The target is a putative pre-16S rRNA nuclease from Candidatus Shapirobacteria.

Target sequence: MNLLGLDYGKVKIGLAFADGELAEPLKVIYRPDLLEQIAEVCRELKIEKLIMGISEGQSAVKTKEFAITLIDAVGLPIEYQDETLTSQEAVAKMKEVGKRVKDEDAISAALILQGYLDGQSNNITI

Starting antibody Fv: VH: QVQLVQSGAEVKKPGSSVKVSCKTSGGDSERYLINWVRQAPGQGPEWMGRVLPLIEVANYAQKFQGRITITADKSTSTAYMELSSLTSEDTAIYYCARRDHPGSYSFFAYWGQGTLVTVSS VL: QSVLTQPPSASGTPGQRVTISCSGSSSNKFSNDLNWYQHLPGTAPKLLMSSNSNRPSGVPARFSGSKSGTSASLAISGLRSEDEADYYCASFDFRPAVRVFGGGTKLTVL

In silico complex, binder last:
């Protein structure tokens, strides 16, 4: 199953990809036209499900507002991954992979996606 | 089978508010976006906003921002659209609508029967 | 409001093929997926075509849709009196992230 991980931010969004058990950082996308850029990536990579990082508080509100717009735009299932459940082993692996990559938000998206692949969290499919 | 049943027609005075309900039937109804669309006489349909009942989050068309509130009550499988500061330009049939399943490209497969709102003195 | 442009009317005789166009403004960023709705007065709109050319179950095969660039078409072959209705196109506009409809085309069967 082709998965896209997203680390939502108000200025930029980190993207990650998985087609197996290991998440890889993909890229960071910037305003304007974030929704159109995600839709294009979904089409190009034949994405079947999106995994969005979520934390508590006001950040979660903005993430949820973006998510329902994104569902309307791409028509793909979205699950939320609790960002506070990242394992130390996953963090260490991504730091080694990401030493050559300056795009910390793409690494954060990969950590979110890896957390989903490694286990269970408070996931909501929409 | 999915069915959307709306509240009845209303006659309102300018400056007042209206709240239209949309009750959905069928399993997992809270997982589907409920969209609100209106159609005024002689005009095409106009999208107003959407809500996802499961997480109780809504977005609105910019035209209605500040006058519209869309909510959902998961326990009754009912979505609501409230429009305030009504004028005669708000006279229209109001519809709720949703897609047939998650990941579907059929954007509005199911529609409510419509609710006529007439704004007159 | 709406930036999807349709002719306000179309007509044909029984058995004829009729096309209804839908085009977007160059100032908007529409998705590739366009839907068509049939609307009979006094009833709710019905989904007629999804994703430009997909025909939902129960829609007669004489309805077809296509898209080329920013323009889309609904075609009705073998026109019947029951096809007299209003027809609307709809799409998602990425900027400003909303759903938009065309102004509608009233189809008259002569």
């Amino acid at each position: 199953m082709n998965l896209l991980g997203l680390d939502y931010g108000k200025v930029k969004i980190g993207l990650a990809f998985a087609d197996g058990e290991l998440a890889e950082p993909l890229k960071v996308i910037y305003r304007p036209d974030l929704l159109e850029q995600i839709a294009e990536v979904c089409r190009e990579l034949k994405i079947e499900k999106l995994i969005m990082g979520i934390s508590e508080g006001q950040s979660a509100v903005k993430t949820k507002e973006f998510a329902i717009t994104l569902i309307d735009a791409v028509g793909l299932p979205i699950e939320y991954q609790d960002e506070t459940l990242t394992s130390q082993e996953a963090v260490a692996k991504m730091k080694e992979v990401g030493k050559r990559v300056k795009d910390e938000d793409a690494i954060s998206a990969a950590l979110i996606l890896q957390g989903y692949l490694d286990g269970q969290s408070n996931n909501i499919t929409i | 089978q999915v069915q959307l049943v709306q509240s009845g027609a209303e006659v309102k005075k300018p400056g007042s508010s209206v709240k239209v309900s949309c009750k959905t039937s069928g399993g997992d109804s809270e997982r589907y976006l409920i969209n609100w669309v209106r159609q005024a006489p002689g005009q095409g349909p106009e999208w107003m906003g959407r809500v996802l009942p499961l997480i109780e989050v809504a977005n609105y068309a910019q035209k209605f921002q500040g006058r519209i509130t869309i909510t959902a009550d998961k326990s009754t499988s009912t979505a609501y659209m409230e429009l305030s500061s009504l004028t005669s330009e708000d006279t229209a049939i109001y519809y709720c609508a949703r897609r047939d399943h998650p990941g579907s490209y059929s954007f509005f497969a199911y529609w409510g029967q419509g609710t006529l709102v007439t704004v007159s003195s | 409001q709406s930036v999807l442009t349709q002719p306000p009317s179309a007509s044909g005789t029984p058995g004829q093929r009729v096309t209804i166009s839908c085009s977007g403004s160059s100032s908007n960023k529409f998705s590739n997926d366009l839907n068509w709705y049939q609307h009979l007065p006094g009833t709710a709109p019905k989904l007629l075509m999804s994703s430009n050319s997909n025909r939902p179950s129960g829609v007669p095969a004489r309805f077809s849709g296509s898209k080329s660039g920013t323009s889309a078409s609904l075609a009705i072959s073998g026109l019947r009196s029951e096809d007299e209705a209003d027809y609307y196109c709809a799409s998602f506009d990425f900027r400003p992230a909303v759903r938009v409809f065309g102004g509608g085309t009233k189809l008259t069967v002569l």

Binding was never measured; every structure and outcome here is a computed prediction.

The first trial made the edit L:R99F, and the variant was predicted to bind more weakly than the starting design. (H: and L: mark the binder's heavy and light chains, each numbered sequentially; target residues have no prefix.) In CDR-L3, the arginine had formed a salt bridge with D72 and a hydrogen bond to its backbone. Phenylalanine still rested against D72 but could make neither bond, which probably explained the loss.

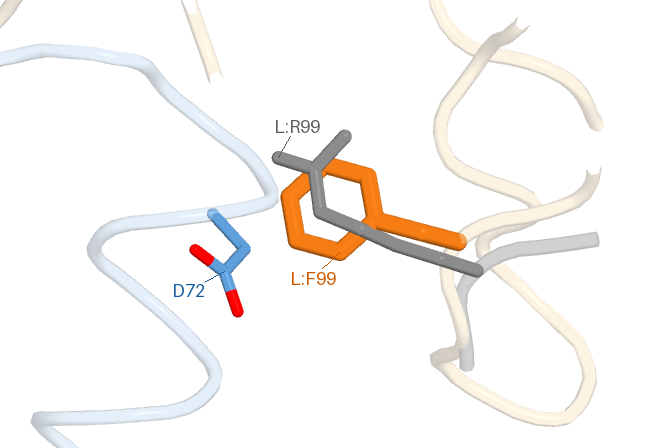
L:R99F beside D72, with the old side chain in gray, the new one in orange and the target in blue. The close-ups each come from a single predicted structure, whose polar contacts are dashed; the description keeps to bonds found in a majority of the models.

With L:K29G, the binder was expected to bind about as well as before. The CDR-L1 lysine had paired with E36, whereas glycine made no lasting contact. That salt bridge apparently added little, as is common for exposed charge pairs. The incumbent stayed.

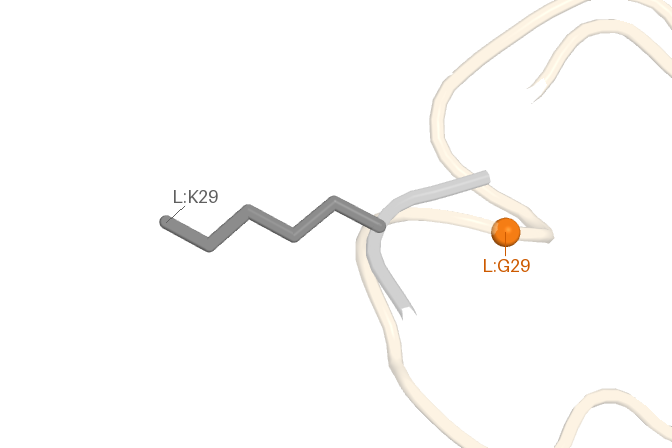
L:K29G, with the old binder overlaid on the new pose and no target residue near enough to show.

L:F92M was predicted to weaken the complex. Methionine lay against D72 and A73, as the CDR-L3 phenylalanine had, and H:S106 gained hydrogen bonds to D72. However, L:F94 lost touch with A39, and L:R99 lost its backbone hydrogen bond. A broad, rigid ring may have supported these neighbors better than a flexible chain.

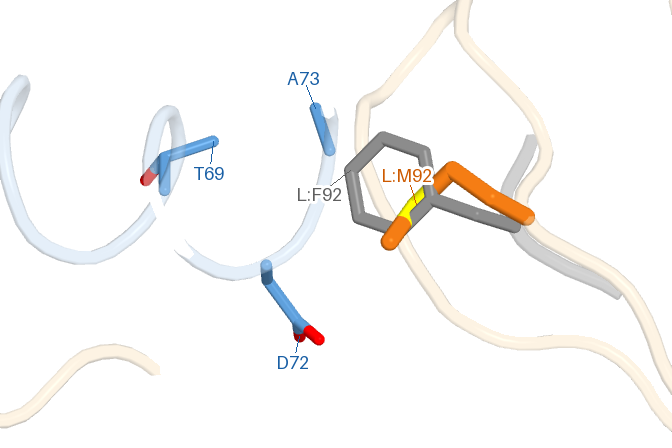
L:F92M with T69, D72 and A73.

After L:F92A, modelled binding was far weaker. The variant could not be placed reliably on the target, so its contacts were unknown. Alanine removed the ring covering D72 and A73 and offered none of methionine's bulk in return, suggesting that this space needed filling.

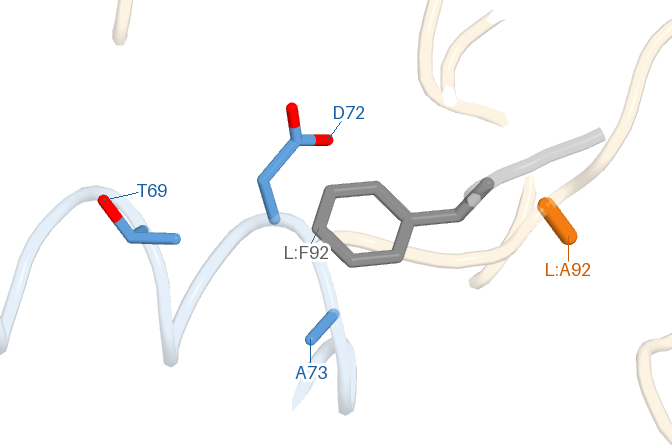
L:F92A with T69, D72 and A73, the variant overlaid on the earlier pose.

Against the incumbent, H:R50D was predicted to bind much more weakly. This CDR-H2 arginine had hydrogen-bonded to T69 and formed a salt bridge with D72. No dependable binding mode emerged for the variant. Aspartate probably lacked the reach and positive charge for those bonds, and may also have repelled D72.

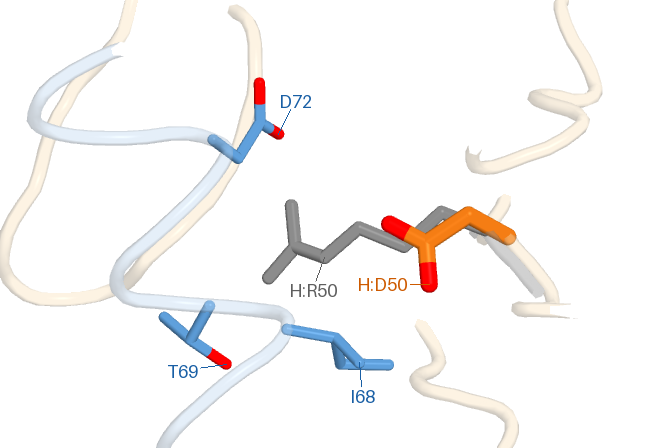
H:R50D with I68, T69 and D72, the variant overlaid on the earlier pose.

As for H:Y32F, computed binding ended up about the same. Neither ring held a consistent contact with the target from this CDR-H1 position, so the hydroxyl seemed dispensable. H:L54 also slipped off I124 at no evident cost. The edit was not kept.

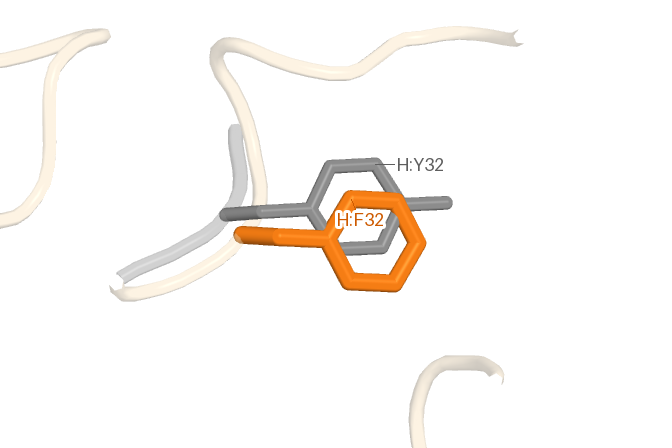
H:Y32F, with no target residue near enough to show.

L:A97T was expected to weaken the complex greatly. The CDR-L3 alanine had only grazed L35 and T69, yet with threonine the arrangement of the complex became uncertain. Perhaps the gap was too tight for a larger, branched side chain. A faint contact need not mean spare room.

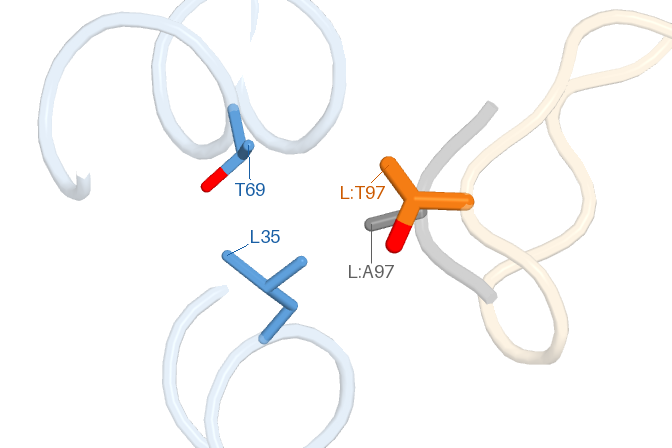
L:A97T with L35 and T69.

Following H:F107A, the binder was predicted to hold the target more tightly, and it became the incumbent. The CDR-H3 phenylalanine had merely brushed D72, and alanine made no regular contact. Meanwhile, H:L52 left I126 and H:L54 left I124. These changes did not explain the gain, though removing the ring may have eased crowding near D72.

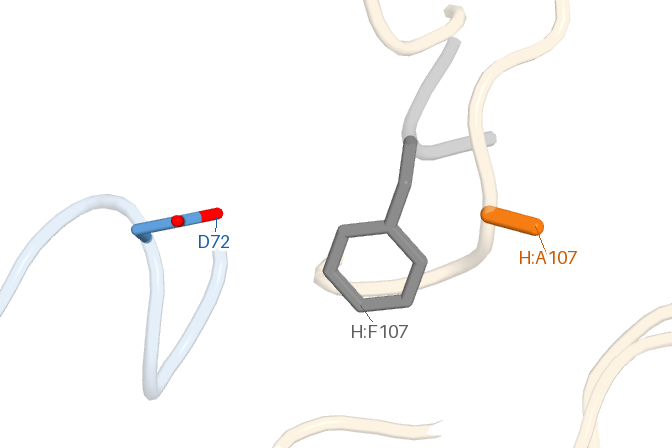
H:F107A beside D72.

The L:R99H variant was modelled as a weaker binder than the new incumbent. Histidine touched D72 and hydrogen-bonded to it, but arginine's salt bridge and backbone bond were gone. Elsewhere, H:R31 and H:R99 gained hydrogen bonds to the backbones of T125 and D72, respectively, while L:K29 lost its pairing with E36. A shorter, mostly neutral side chain seemed a poor substitute here.

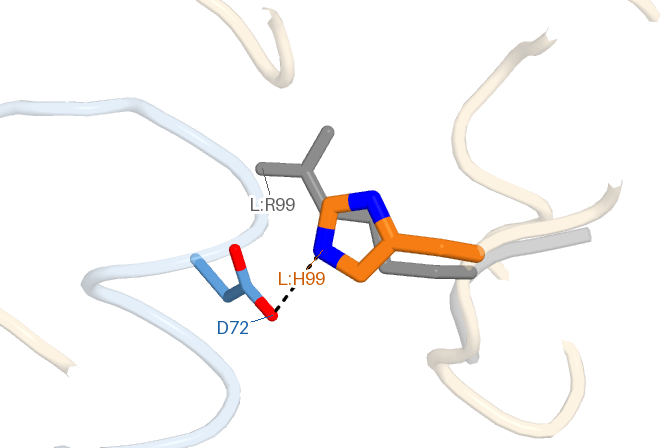
L:R99H beside D72.

With L:F94R, predicted binding ended up far worse. The CDR-L3 ring had nestled against L35, E36 and A39 on a target helix, and the variant found no convincing placement. Although arginine might in principle pair with E36, this patch appeared to need a nonpolar surface more than a charge.

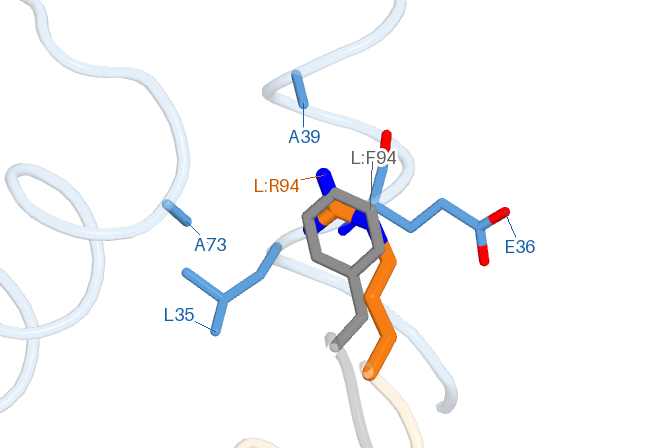
L:F94R with L35, E36, A39 and A73, the variant overlaid on the earlier pose.

H:S104G was expected to strengthen the complex, and it joined H:F107A in the incumbent. Neither serine nor glycine kept a stable contact with the target, so the contacts offered no explanation. Glycine tolerates backbone angles that other residues resist, which may have helped CDR-H3 settle near G75.

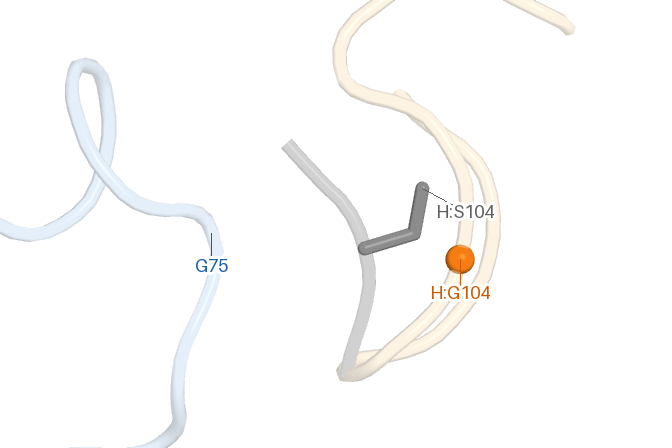
H:S104G near G75.

After L:R99K, the binder was predicted to bind much less tightly. Lysine preserved the salt bridge with D72. Nearby, H:L33 shifted from D72 to I68 and H:G104 gained a backbone hydrogen bond with G75, while H:I55 left Y80. None of this clearly accounted for so large a drop. Since phenylalanine and histidine had also fared worse, the site probably favored the reach and flat, hydrogen-bonding tip of arginine over charge alone.

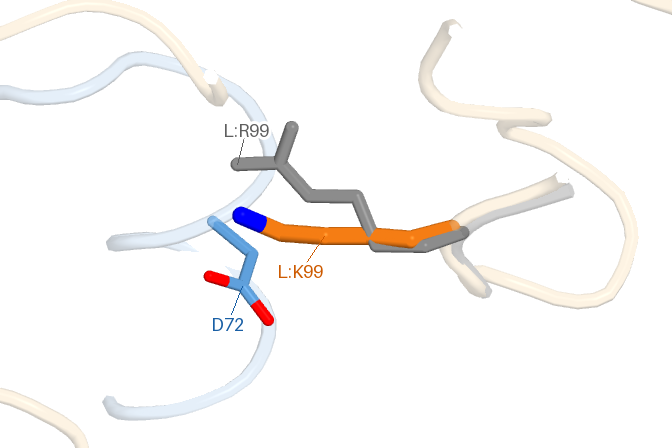
L:R99K beside D72.

Compared with the incumbent, H:L52I was computed to bind far more weakly. In CDR-H2, isoleucine kept leucine's contact with I68 and even reached I126, but H:R50 no longer lay against T69 and H:I55 lost Y80. Branching closer to the backbone may have disturbed the loop, although the contacts changed only modestly for such a penalty.

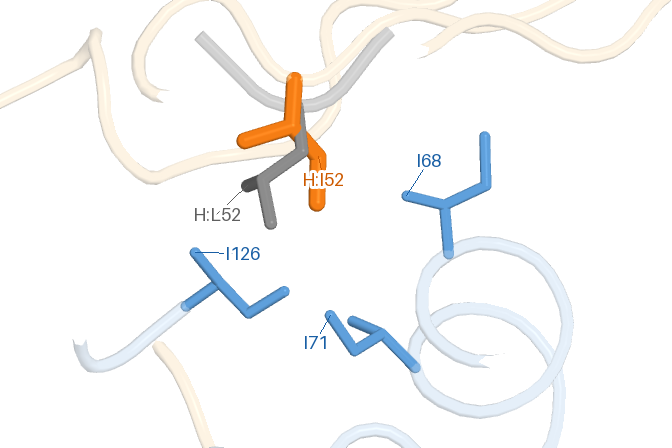
H:L52I with I68, I71 and I126.

As for H:R50Y, modelled binding ended up much worse, with no trustworthy structure for the complex. Arginine had lain along T69 and D72, bonding to both. Tyrosine offered length and a hydroxyl, but no positive charge. Together with the aspartate result, this suggested that the site needed a long cationic side chain, and that simply avoiding a negative charge was not enough.

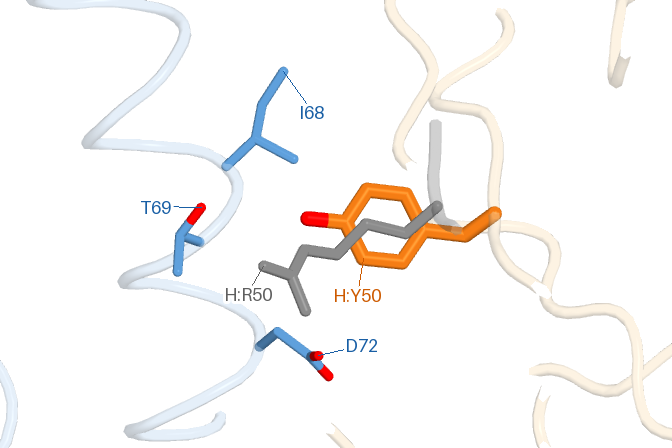
H:R50Y with I68, T69 and D72.

H:G103Y was predicted to strengthen the complex and was carried forward. The CDR-H3 glycine had offered just a backbone hydrogen bond to G75. Tyrosine spread across G75, L76, P77 and I126, probably burying nonpolar surface that glycine could not cover. H:R99 traded its contact with G75 for a salt bridge with D72, H:R50 reached I68, and H:I55 moved from Y80 to I126, while H:P102 left P77.

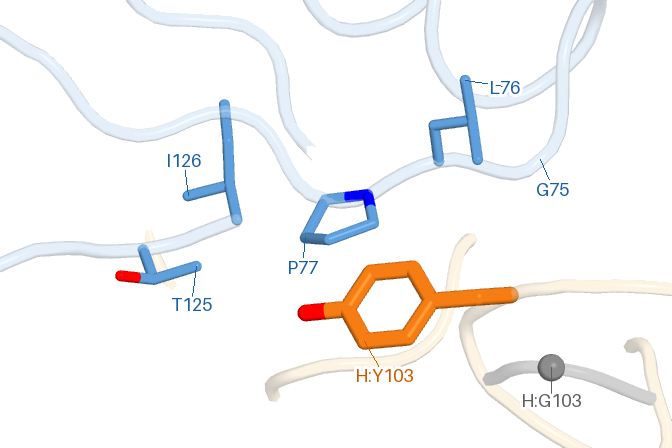
H:G103Y with G75, L76, P77, T125 and I126, the old binder overlaid on the new pose.

The best design overall combined H:F107A+H:S104G+H:G103Y, all in CDR-H3. It was predicted to bind far better than the starting design, with a confidently modelled interface.

Final sequence: VH: QVQLVQSGAEVKKPGSSVKVSCKTSGGDSERYLINWVRQAPGQGPEWMGRVLPLIEVANYAQKFQGRITITADKSTSTAYMELSSLTSEDTAIYYCARRDHPYGYSAFAYWGQGTLVTVSS VL: QSVLTQPPSASGTPGQRVTISCSGSSSNKFSNDLNWYQHLPGTAPKLLMSSNSNRPSGVPARFSGSKSGTSASLAISGLRSEDEADYYCASFDFRPAVRVFGGGTKLTVL

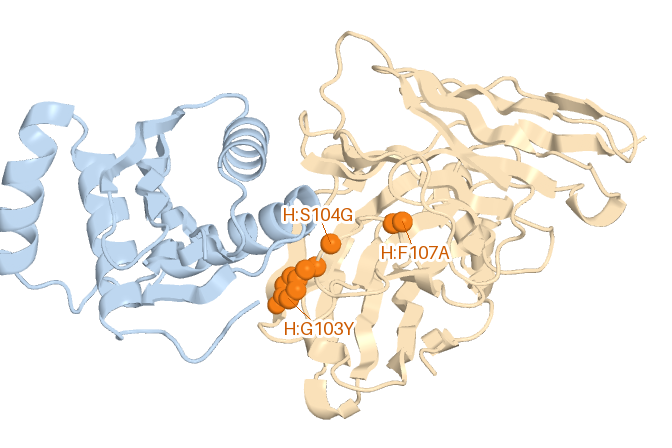
The final complex, with the target in pale blue, the binder in pale orange and the changed side chains as orange spheres.

For this target, the predictions favored an interface centered on D72 and its helix. They called for arginine at H:50 and L:99, with H:R99 also pairing with D72 in the final design. Around these charges they preferred nonpolar shapes: phenylalanine at L:92 over D72 and A73, phenylalanine at L:94 against L35, E36 and A39, and leucine at H:52 against I68. In CDR-H3, they favored tyrosine at H:103 to cover the G75–P77 loop and I126, with glycine at H:104 and alanine at H:107. The L:K29 salt bridge and the H:Y32 hydroxyl mattered little.

The changes to avoid, by these predictions, were replacing the H:50 or L:99 arginine, removing the CDR-L3 rings at L:92 and L:94, and enlarging L:A97. Even the conservative swaps L:R99K and H:L52I were costly, suggesting that this surface rewards exact shape as well as the appropriate chemistry.